# Reading a minibinder's interface with CcmA

The target was cell shape determination protein CcmA: MLNRKRRERHQASDDTSLIARGTVIRGDLCFRGALHLDGRVEGTIVAEGEDAMFTLSEHGQVDGEIRVPHAILNGHVTGDVWVTTRLELSAQARIDGNLRYHTLEMAAGAQINGSISREGDGGEAAAPHELPAPAETEEAVSA

The starting design was a 64-residue minibinder: SESEFEKALIKFLNENKDKKNLRLILGGDDDDPEIYFTQDGKVYDLTSDYKATIKDGRLIITKQ

Predicted complex (target, then binder):
């Protein structure tokens, strides 16, 4: 906007994309800026830009791969997740697959059923997991 | 072993899920890891102020 040159957040985020509940996308989804998914994607989600942010709502579902720098997951992912900078898992989040991350913030209740490997270790570490059945302690009113 | 430790931390987090706003942060570099629990703005740094060990399959956290 007003800065032409030495602003440093002028490339942080361009736009927000929202995929409403009830929408199903089959195939690869590539985005910049912020993507909020309330529907379902069957395929690979890839971001462009170091500041891109993927948010999966509590009702959102991904069946496939996620490769993004920043993610907030509240819903269910079946497949591999690679978040290169910061991953946040809310209490309702569930990942059935292998997770690669650099920084992970995880609320109590979230579940990861698969291997967990921190990026920068040069590979995947097969980690046993002991997470029980799905958590369901949320008492929020239905929305 | 690091993966076992991370899994033990996640297990501890979920054994305490009835505590509101409890979160686990795993990050940092291989040589200088950052491991925290947070709750209501308070930070429990497991690399300095607290020590976490596995004993008999359970995670034990003690203040140093």
């Amino acid at each position: 906007m007003l800065n032409r040159k030495r602003r440093e957040r002028h490339q942080a985020s361009d736009d927000t994309s929202l995929i409403a509940r009830g929408t199903v996308i089959r195939g690869d989804l590539c985005f910049r800026g912020a993507l909020h998914l309330d529907g379902r994607v069957e395929g690979t989600i890839v971001a462009e830009g170091e500041d891109a942010m993927f948010t999966l709502s509590e009702h959102g579902q991904v069946d496939g791969e996620i490769r993004v720098p920043h993610a907030i997951l509240n819903g269910h992912v079946t497949g591999d997740v690679w978040v290169t900078t910061r991953l946040e898992l809310s209490a309702q989040a569930r990942i059935d697959g292998n997770l690669r991350y650099h920084t992970l913030e995880m609320a109590a209740g979230a579940q990861i059923n698969g291997s967990i490997s921190r990026e920068g270790d040069g590979g995947e570490a097969a980690a046993p997991h002991e997470l029980p059945a799905p958590a369901e302690t949320e008492e929020a009113v239905s929305a | 072993s690091e993966s076992e430790f991370e899994k033990a931390l996640i297990k501890f987090l979920n054994e305490n899920k009835d505590k509101k706003n409890l979160r686990l942060i795993l990050g940092g570099d291989d040589d200088d890891p950052e491991i925290y629990f947070t709750q209501d703005g308070k930070v429990y740094d497991l690399t300095s102020d607290y020590k976490a060990t596995i004993k008999d399959g359970r995670l034990i956290i003690t203040k140093q």

The site centred on CcmA Tyr101 through Ala110. The binder's first strand paired with this stretch, with backbone hydrogen bonds running from its Leu22, Leu24 and Leu26 to target Ala108, Met106 and Leu104, respectively. Its first helix lay alongside, covering target Met106.

All structures and binding outcomes here were computed predictions, and none was measured experimentally. Each variant carried substitutions in the binder and was compared with its parent, the best design up to that point.

## 1. Valine 43 to threonine

Val43, in the binder's third strand, had no steady contact with CcmA. The variant's predicted grip neither tightened nor loosened appreciably, and the parent was kept. The pose shifted, but Thr43 also stayed clear of the target, which probably explains why a hydroxyl mattered little.

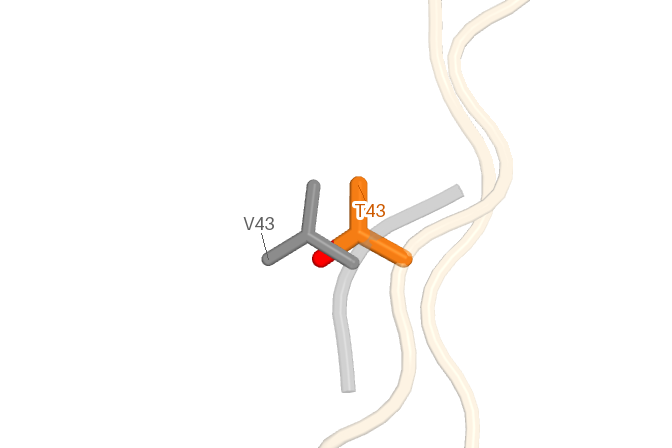
Binder valine 43 to threonine, with the old side chain gray and the new one orange; target residues, blue in close-ups, are too distant to appear. Throughout, dashed lines are the polar contacts of just the one model drawn; the description keeps to bonds found in a majority of the models.

## 2. Glutamate 4 to phenylalanine and lysine 17 to arginine

Binder Glu4, in the first helix, had no lasting target contact, while loop residue Lys17 rested on target Ala108. Predicted affinity came out about level, and neither substitution was retained. In a shifted pose, Phe4 found no partner and Arg17 touched the same alanine, so neither seemed to add anything.

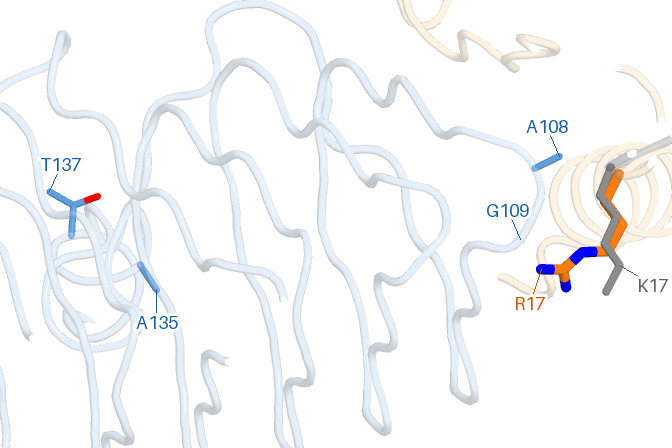
Binder lysine 17 to arginine, with target Ala108, Gly109, Ala135 and Thr137.

## 3. Isoleucine 10 to leucine

Ile10 packed from the binder's helix against target Met106. Leucine appeared to compromise predicted binding and was dropped. The variant could not be placed reliably, so its contacts were unknown. Since these side chains are isomers, the position of the branch may have mattered for fit.

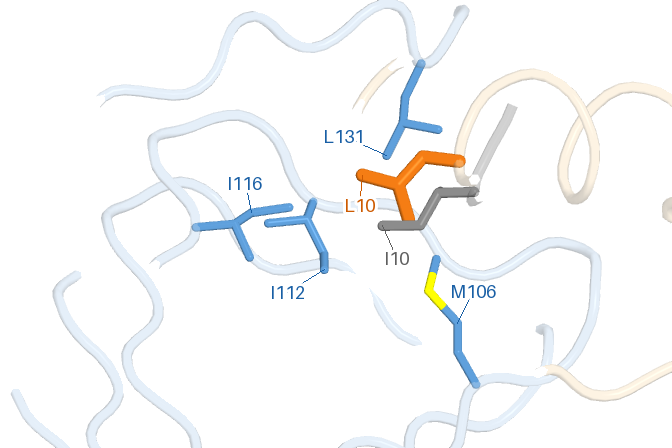
Binder isoleucine 10 to leucine, overlaid on the parent's pose, with target Met106, Ile112 and Ile116.

## 4. Arginine 23 to tryptophan

Arg23, in the binder's first strand, touched target Glu105 and Ala107 and formed a salt bridge with the glutamate. Built into the parent, tryptophan tightened modelled binding and was carried forward.

The pose shifted, and Trp23 spread over target Glu88, Glu105, Met106 and Ala107, while binder Leu22 gained packing against target Ala108. The broad indole ring probably buried enough surface to outweigh the lost salt bridge, an interaction often worth little when exposed to water.

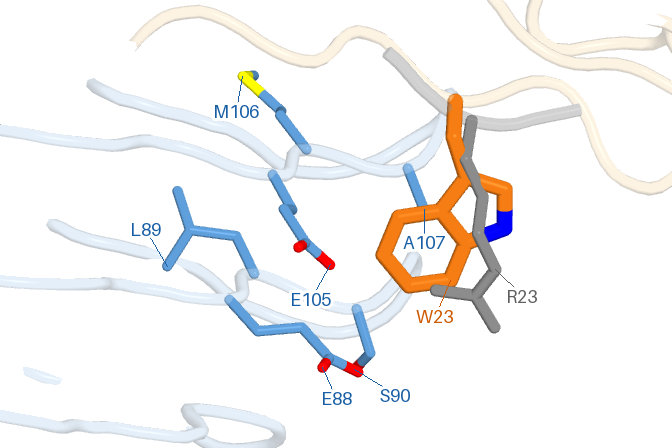
Binder arginine 23 to tryptophan, with target Glu88, Glu105, Met106 and Ala107.

## 5. Leucine 22 to tyrosine and valine 43 to glutamate

Binder Leu22 held target Ala108 through both packing and a backbone hydrogen bond, whereas Val43 had no stable partner on CcmA. Following these substitutions, the complex showed severely impaired predicted binding, and the parent stood. No reliable pose emerged, and this variant alone could not separate the bulkier ring from the added charge.

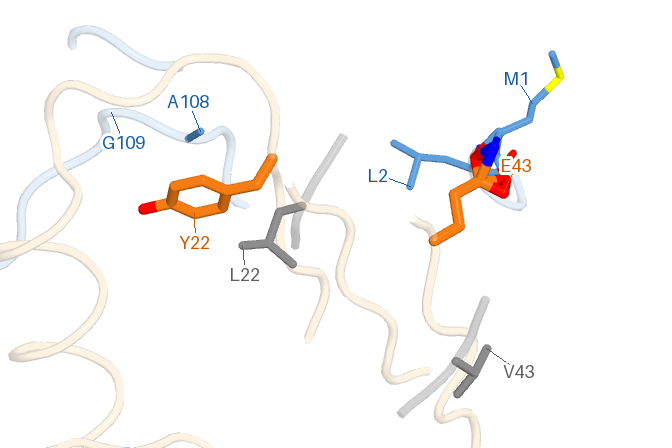
Binder leucine 22 to tyrosine and valine 43 to glutamate, with target Met1, Leu2, Ala108 and Gly109.

## 6. Leucine 26 to aspartate

Binder Leu26 nestled against target Tyr101 and Leu104 and paired with the latter's backbone. The variant's computed grip loosened greatly, and it was discarded. Its placement was uncertain, but burying a carboxylate against these largely nonpolar side chains would probably cost it favourable contact with water.

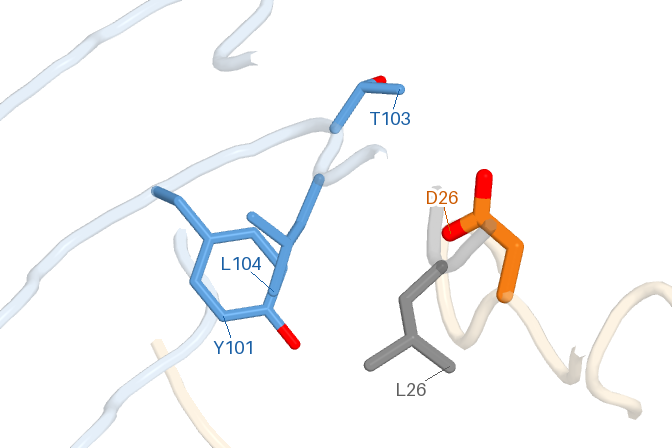
Binder leucine 26 to aspartate, overlaid on the parent's pose, with target Tyr101, Thr103 and Leu104.

## 7. Leucine 22 to proline

Leu22 joined the binder's first strand to target Ala108 through backbone and side chain. Predicted affinity went sharply down, so leucine stayed. There was no dependable structure to inspect. Proline lacks an amide hydrogen and restricts the backbone, so it may have disrupted strand pairing as well as packing.

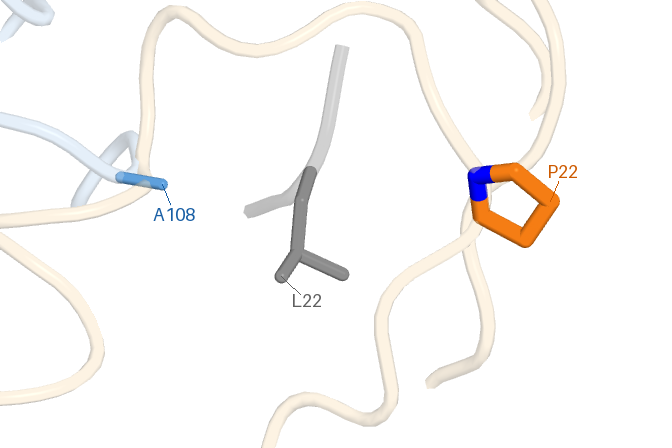
Binder leucine 22 to proline, overlaid on the parent's pose, with target Ala108.

## 8. Leucine 26 to asparagine and isoleucine 54 to phenylalanine

Binder Leu26 touched target Tyr101 and Leu104, while Ile54, in the binder's fourth strand, made no persistent target contact. The pair appeared to compromise predicted binding severely and was rejected. No pose could be trusted. A polar residue at 26 was a plausible cause, although Phe54 might also have disturbed the binder's fold.

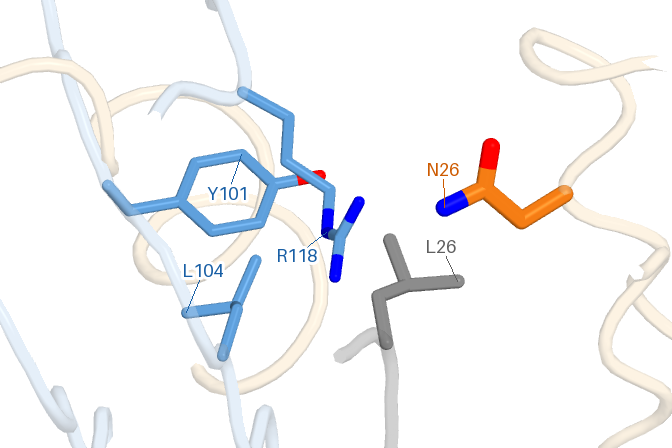
Binder leucine 26 to asparagine, overlaid on the parent's pose, with target Tyr101, Leu104 and Arg118.

## 9. Asparagine 14 to glutamine

Asn14, in the binder's helix, hydrogen-bonded to the backbone of target Gly109. Introduced into the parent, glutamine tightened predicted binding, and this variant became the parent.

Gln14 packed against target Met106 and Gln111, bonded to Gln111 through its own backbone, and reached the backbone of target Ile112. The extra methylene probably supplied both reach and packing surface. As the pose shifted, binder Glu6 gained a salt bridge to target Arg118 and binder Ile10 met target Leu104 and Ile116, while binder Lys17 left target Ala108.

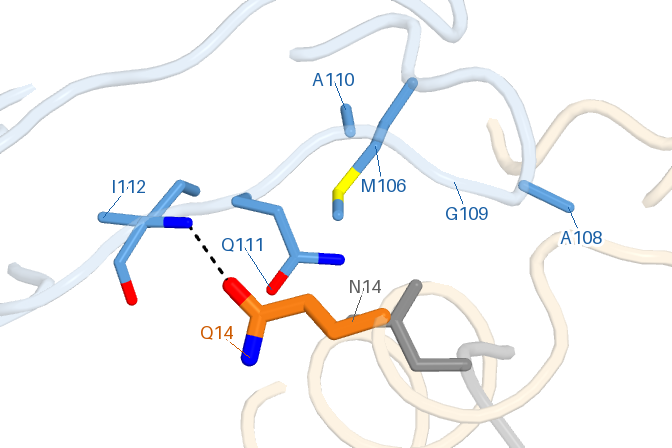
Binder asparagine 14 to glutamine, with target Met106, Gly109, Gln111 and Ile112.

## 10. Leucine 26 to glutamine

Binder Leu26 still lay against target Tyr101 and Leu104. Following the substitution, the complex showed greatly impaired computed binding, and the parent was retained. The pose was unresolved. Glutamine is uncharged, which suggested that polarity was unwelcome here even without a charge.

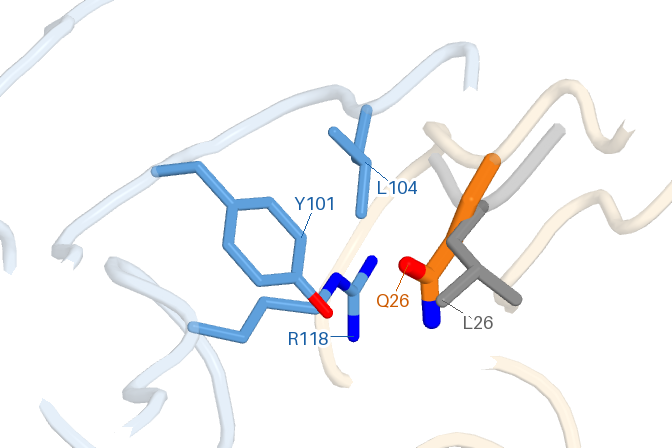
Binder leucine 26 to glutamine, overlaid on the parent's pose, with target Tyr101, Leu104 and Arg118.

## 11. Leucine 22 to tyrosine

Binder Leu22, the partner of target Ala108, now became tyrosine without an accompanying substitution. The predicted grip loosened drastically, and the variant was set aside. No credible pose was found. Tyrosine alone thus sufficed for a large loss, perhaps because its ring did not fit leucine's space.

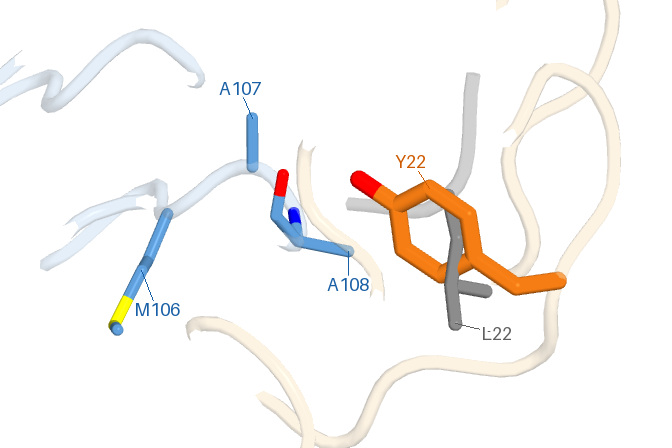
Binder leucine 22 to tyrosine, overlaid on the parent's pose, with target Met106, Ala107 and Ala108.

## 12. Glutamate 2 to isoleucine and threonine 38 to isoleucine

Binder Glu2, in a loop, sat near the like-charged target Asp121. Thr38, in the binder's second strand, had no regular target contact. Predicted affinity went up, and both substitutions were kept.

In a shifted pose, Ile2 packed against target Tyr101, Ile116 and Arg118, and Ile38 against target Leu131. Binder Asp30 gained a salt bridge to target Arg118, and binder Glu34 and Tyr36 met target Ala125 and Pro128, respectively. Binder Ile10 lost target Leu104, and binder Gly27 lost its bond to target Arg118. Relieved repulsion and added nonpolar packing could both have helped, but neither substitution was tested alone.

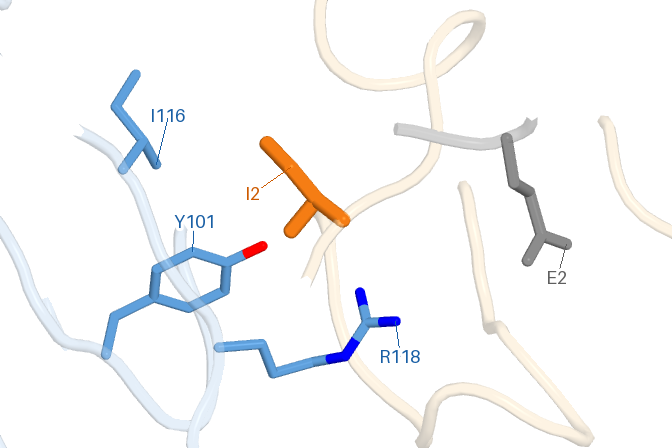
Binder glutamate 2 to isoleucine, with the old binder overlaid on the new pose beside target Tyr101, Ile116 and Arg118.

## 13. Leucine 22 to tyrosine in the new parent

Binder Leu22 had kept its packing and backbone bond with target Ala108. Tyrosine again appeared to compromise predicted binding severely and was not adopted. The pose moved, leaving Tyr22 without steady target contact, and binder Ile2, Glu34 and Tyr36 lost target Tyr101, Ala125 and Pro128, respectively. A local misfit had apparently spread across the interface.

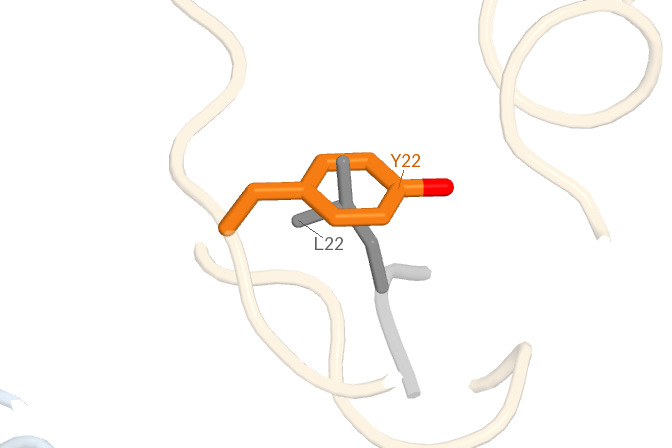
Binder leucine 22 to tyrosine, with the old binder overlaid on the new pose and no target residue near enough to draw.

## 14. Leucine 22 to isoleucine

Binder Leu22, still paired with target Ala108, was exchanged for its isomer. Placed in the parent, isoleucine greatly loosened modelled binding and was dropped. No reliable pose explained why. Together with tyrosine and proline, it suggested that this position needed leucine's particular shape as well as its hydrophobicity.

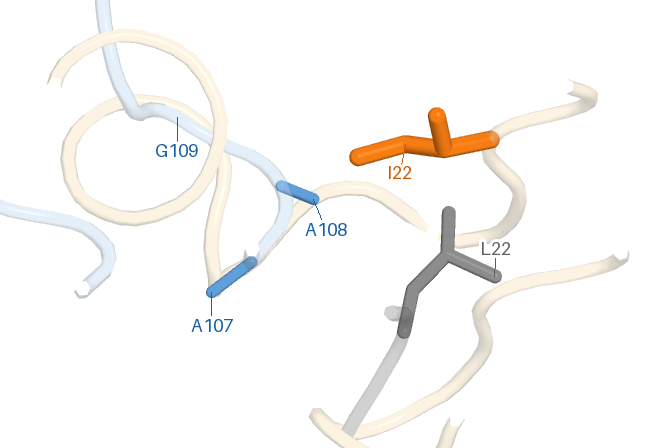
Binder leucine 22 to isoleucine, overlaid on the parent's pose, with target Ala107, Ala108 and Gly109.

## 15. Leucine 26 to valine

Binder Leu26 reached both Tyr101 and Leu104 on CcmA. Following the substitution, the complex showed impaired predicted binding, and leucine remained.

Val26 kept the backbone bond to target Leu104 but lost both packing contacts. Binder Ile2 also lost target Tyr101 and Arg118, and binder Asp30 lost its salt bridge. Valine was probably too short, though as a nonpolar residue it cost less than the polar replacements had.

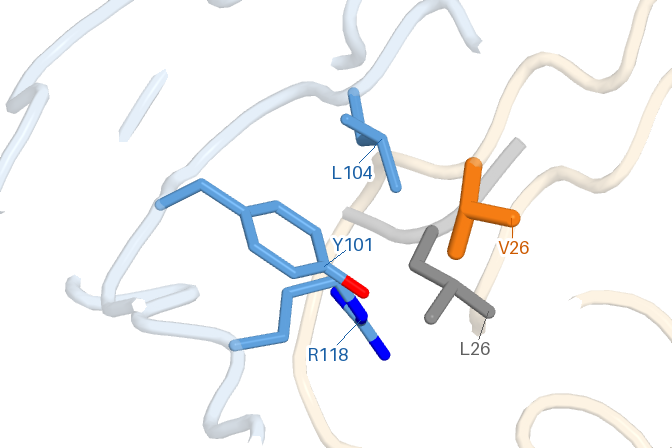
Binder leucine 26 to valine, with target Tyr101, Leu104 and Arg118.

## 16. Asparagine 16 to serine and threonine 62 to lysine

Binder Asn16, in a loop, only grazed target Ala108, and Thr62, in the binder's fifth strand, had no sustained target contact. The variant's predicted grip tightened, and both substitutions were retained.

Ser16 brushed target Ala108, Gly109 and Ala143, while Lys62 lay against target Glu138. Binder Ile61 gained a backbone pairing with target Glu139, and binder Phe12 and Arg58 met target Ser142, although binder Ile38 lost target Leu131. Engaging CcmA's C-terminal stretch probably helped, but the credit could not be divided between the substitutions.

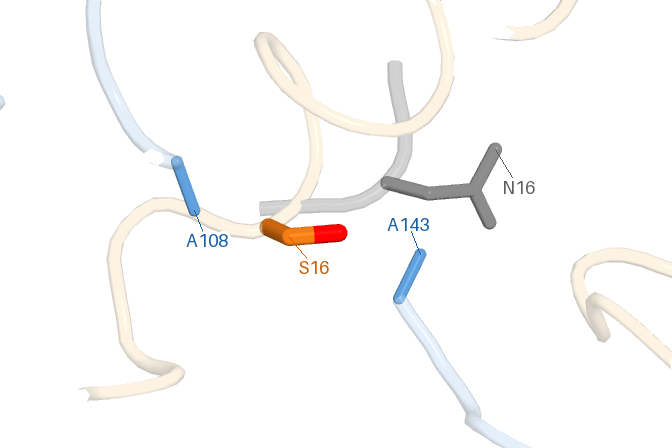
Binder asparagine 16 to serine, with target Ala108 and Ala143.

## The resulting design

The best design overall was variant 16: SISEFEKALIKFLQESKDKKNLWLILGGDDDDPEIYFIQDGKVYDLTSDYKATIKDGRLIIKKQ

It carried Ile2, Gln14, Ser16, Trp23, Ile38 and Lys62, and was predicted to bind far better than the starting design, with a confidently modelled interface.

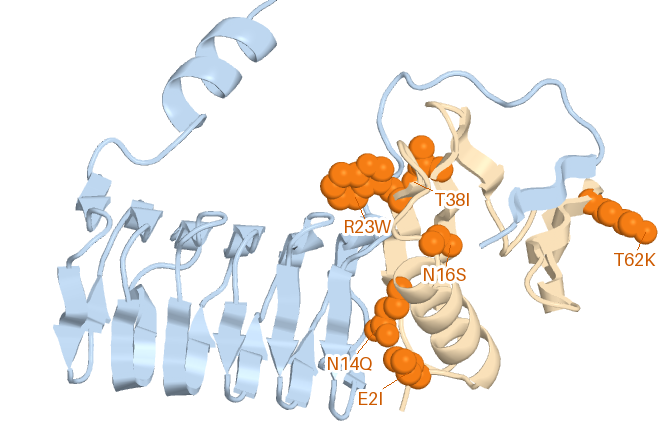
The whole final complex, with CcmA pale blue, the binder pale orange and side chains that differ from the start as orange spheres.

## What CcmA wants from a binder

The predictions favoured a binder strand paired with target Leu104 through Ala108, with leucine at binder positions 22 and 26 and a broad tryptophan at 23. On the adjacent helix, they favoured isoleucine at 10 and the longer amide of glutamine at 14, both against target Met106.

Nonpolar Ile2 with Ile38, and Ser16 with Lys62, were supported only as pairs, the latter accompanying a second strand pairing at CcmA's C-terminus.

The predictions argued against polar, charged or shorter side chains at binder position 26, and against tyrosine or proline at 22. Even exchanging leucine and isoleucine was disfavoured at 10 and 22, so conservative chemistry did not guarantee a good fit.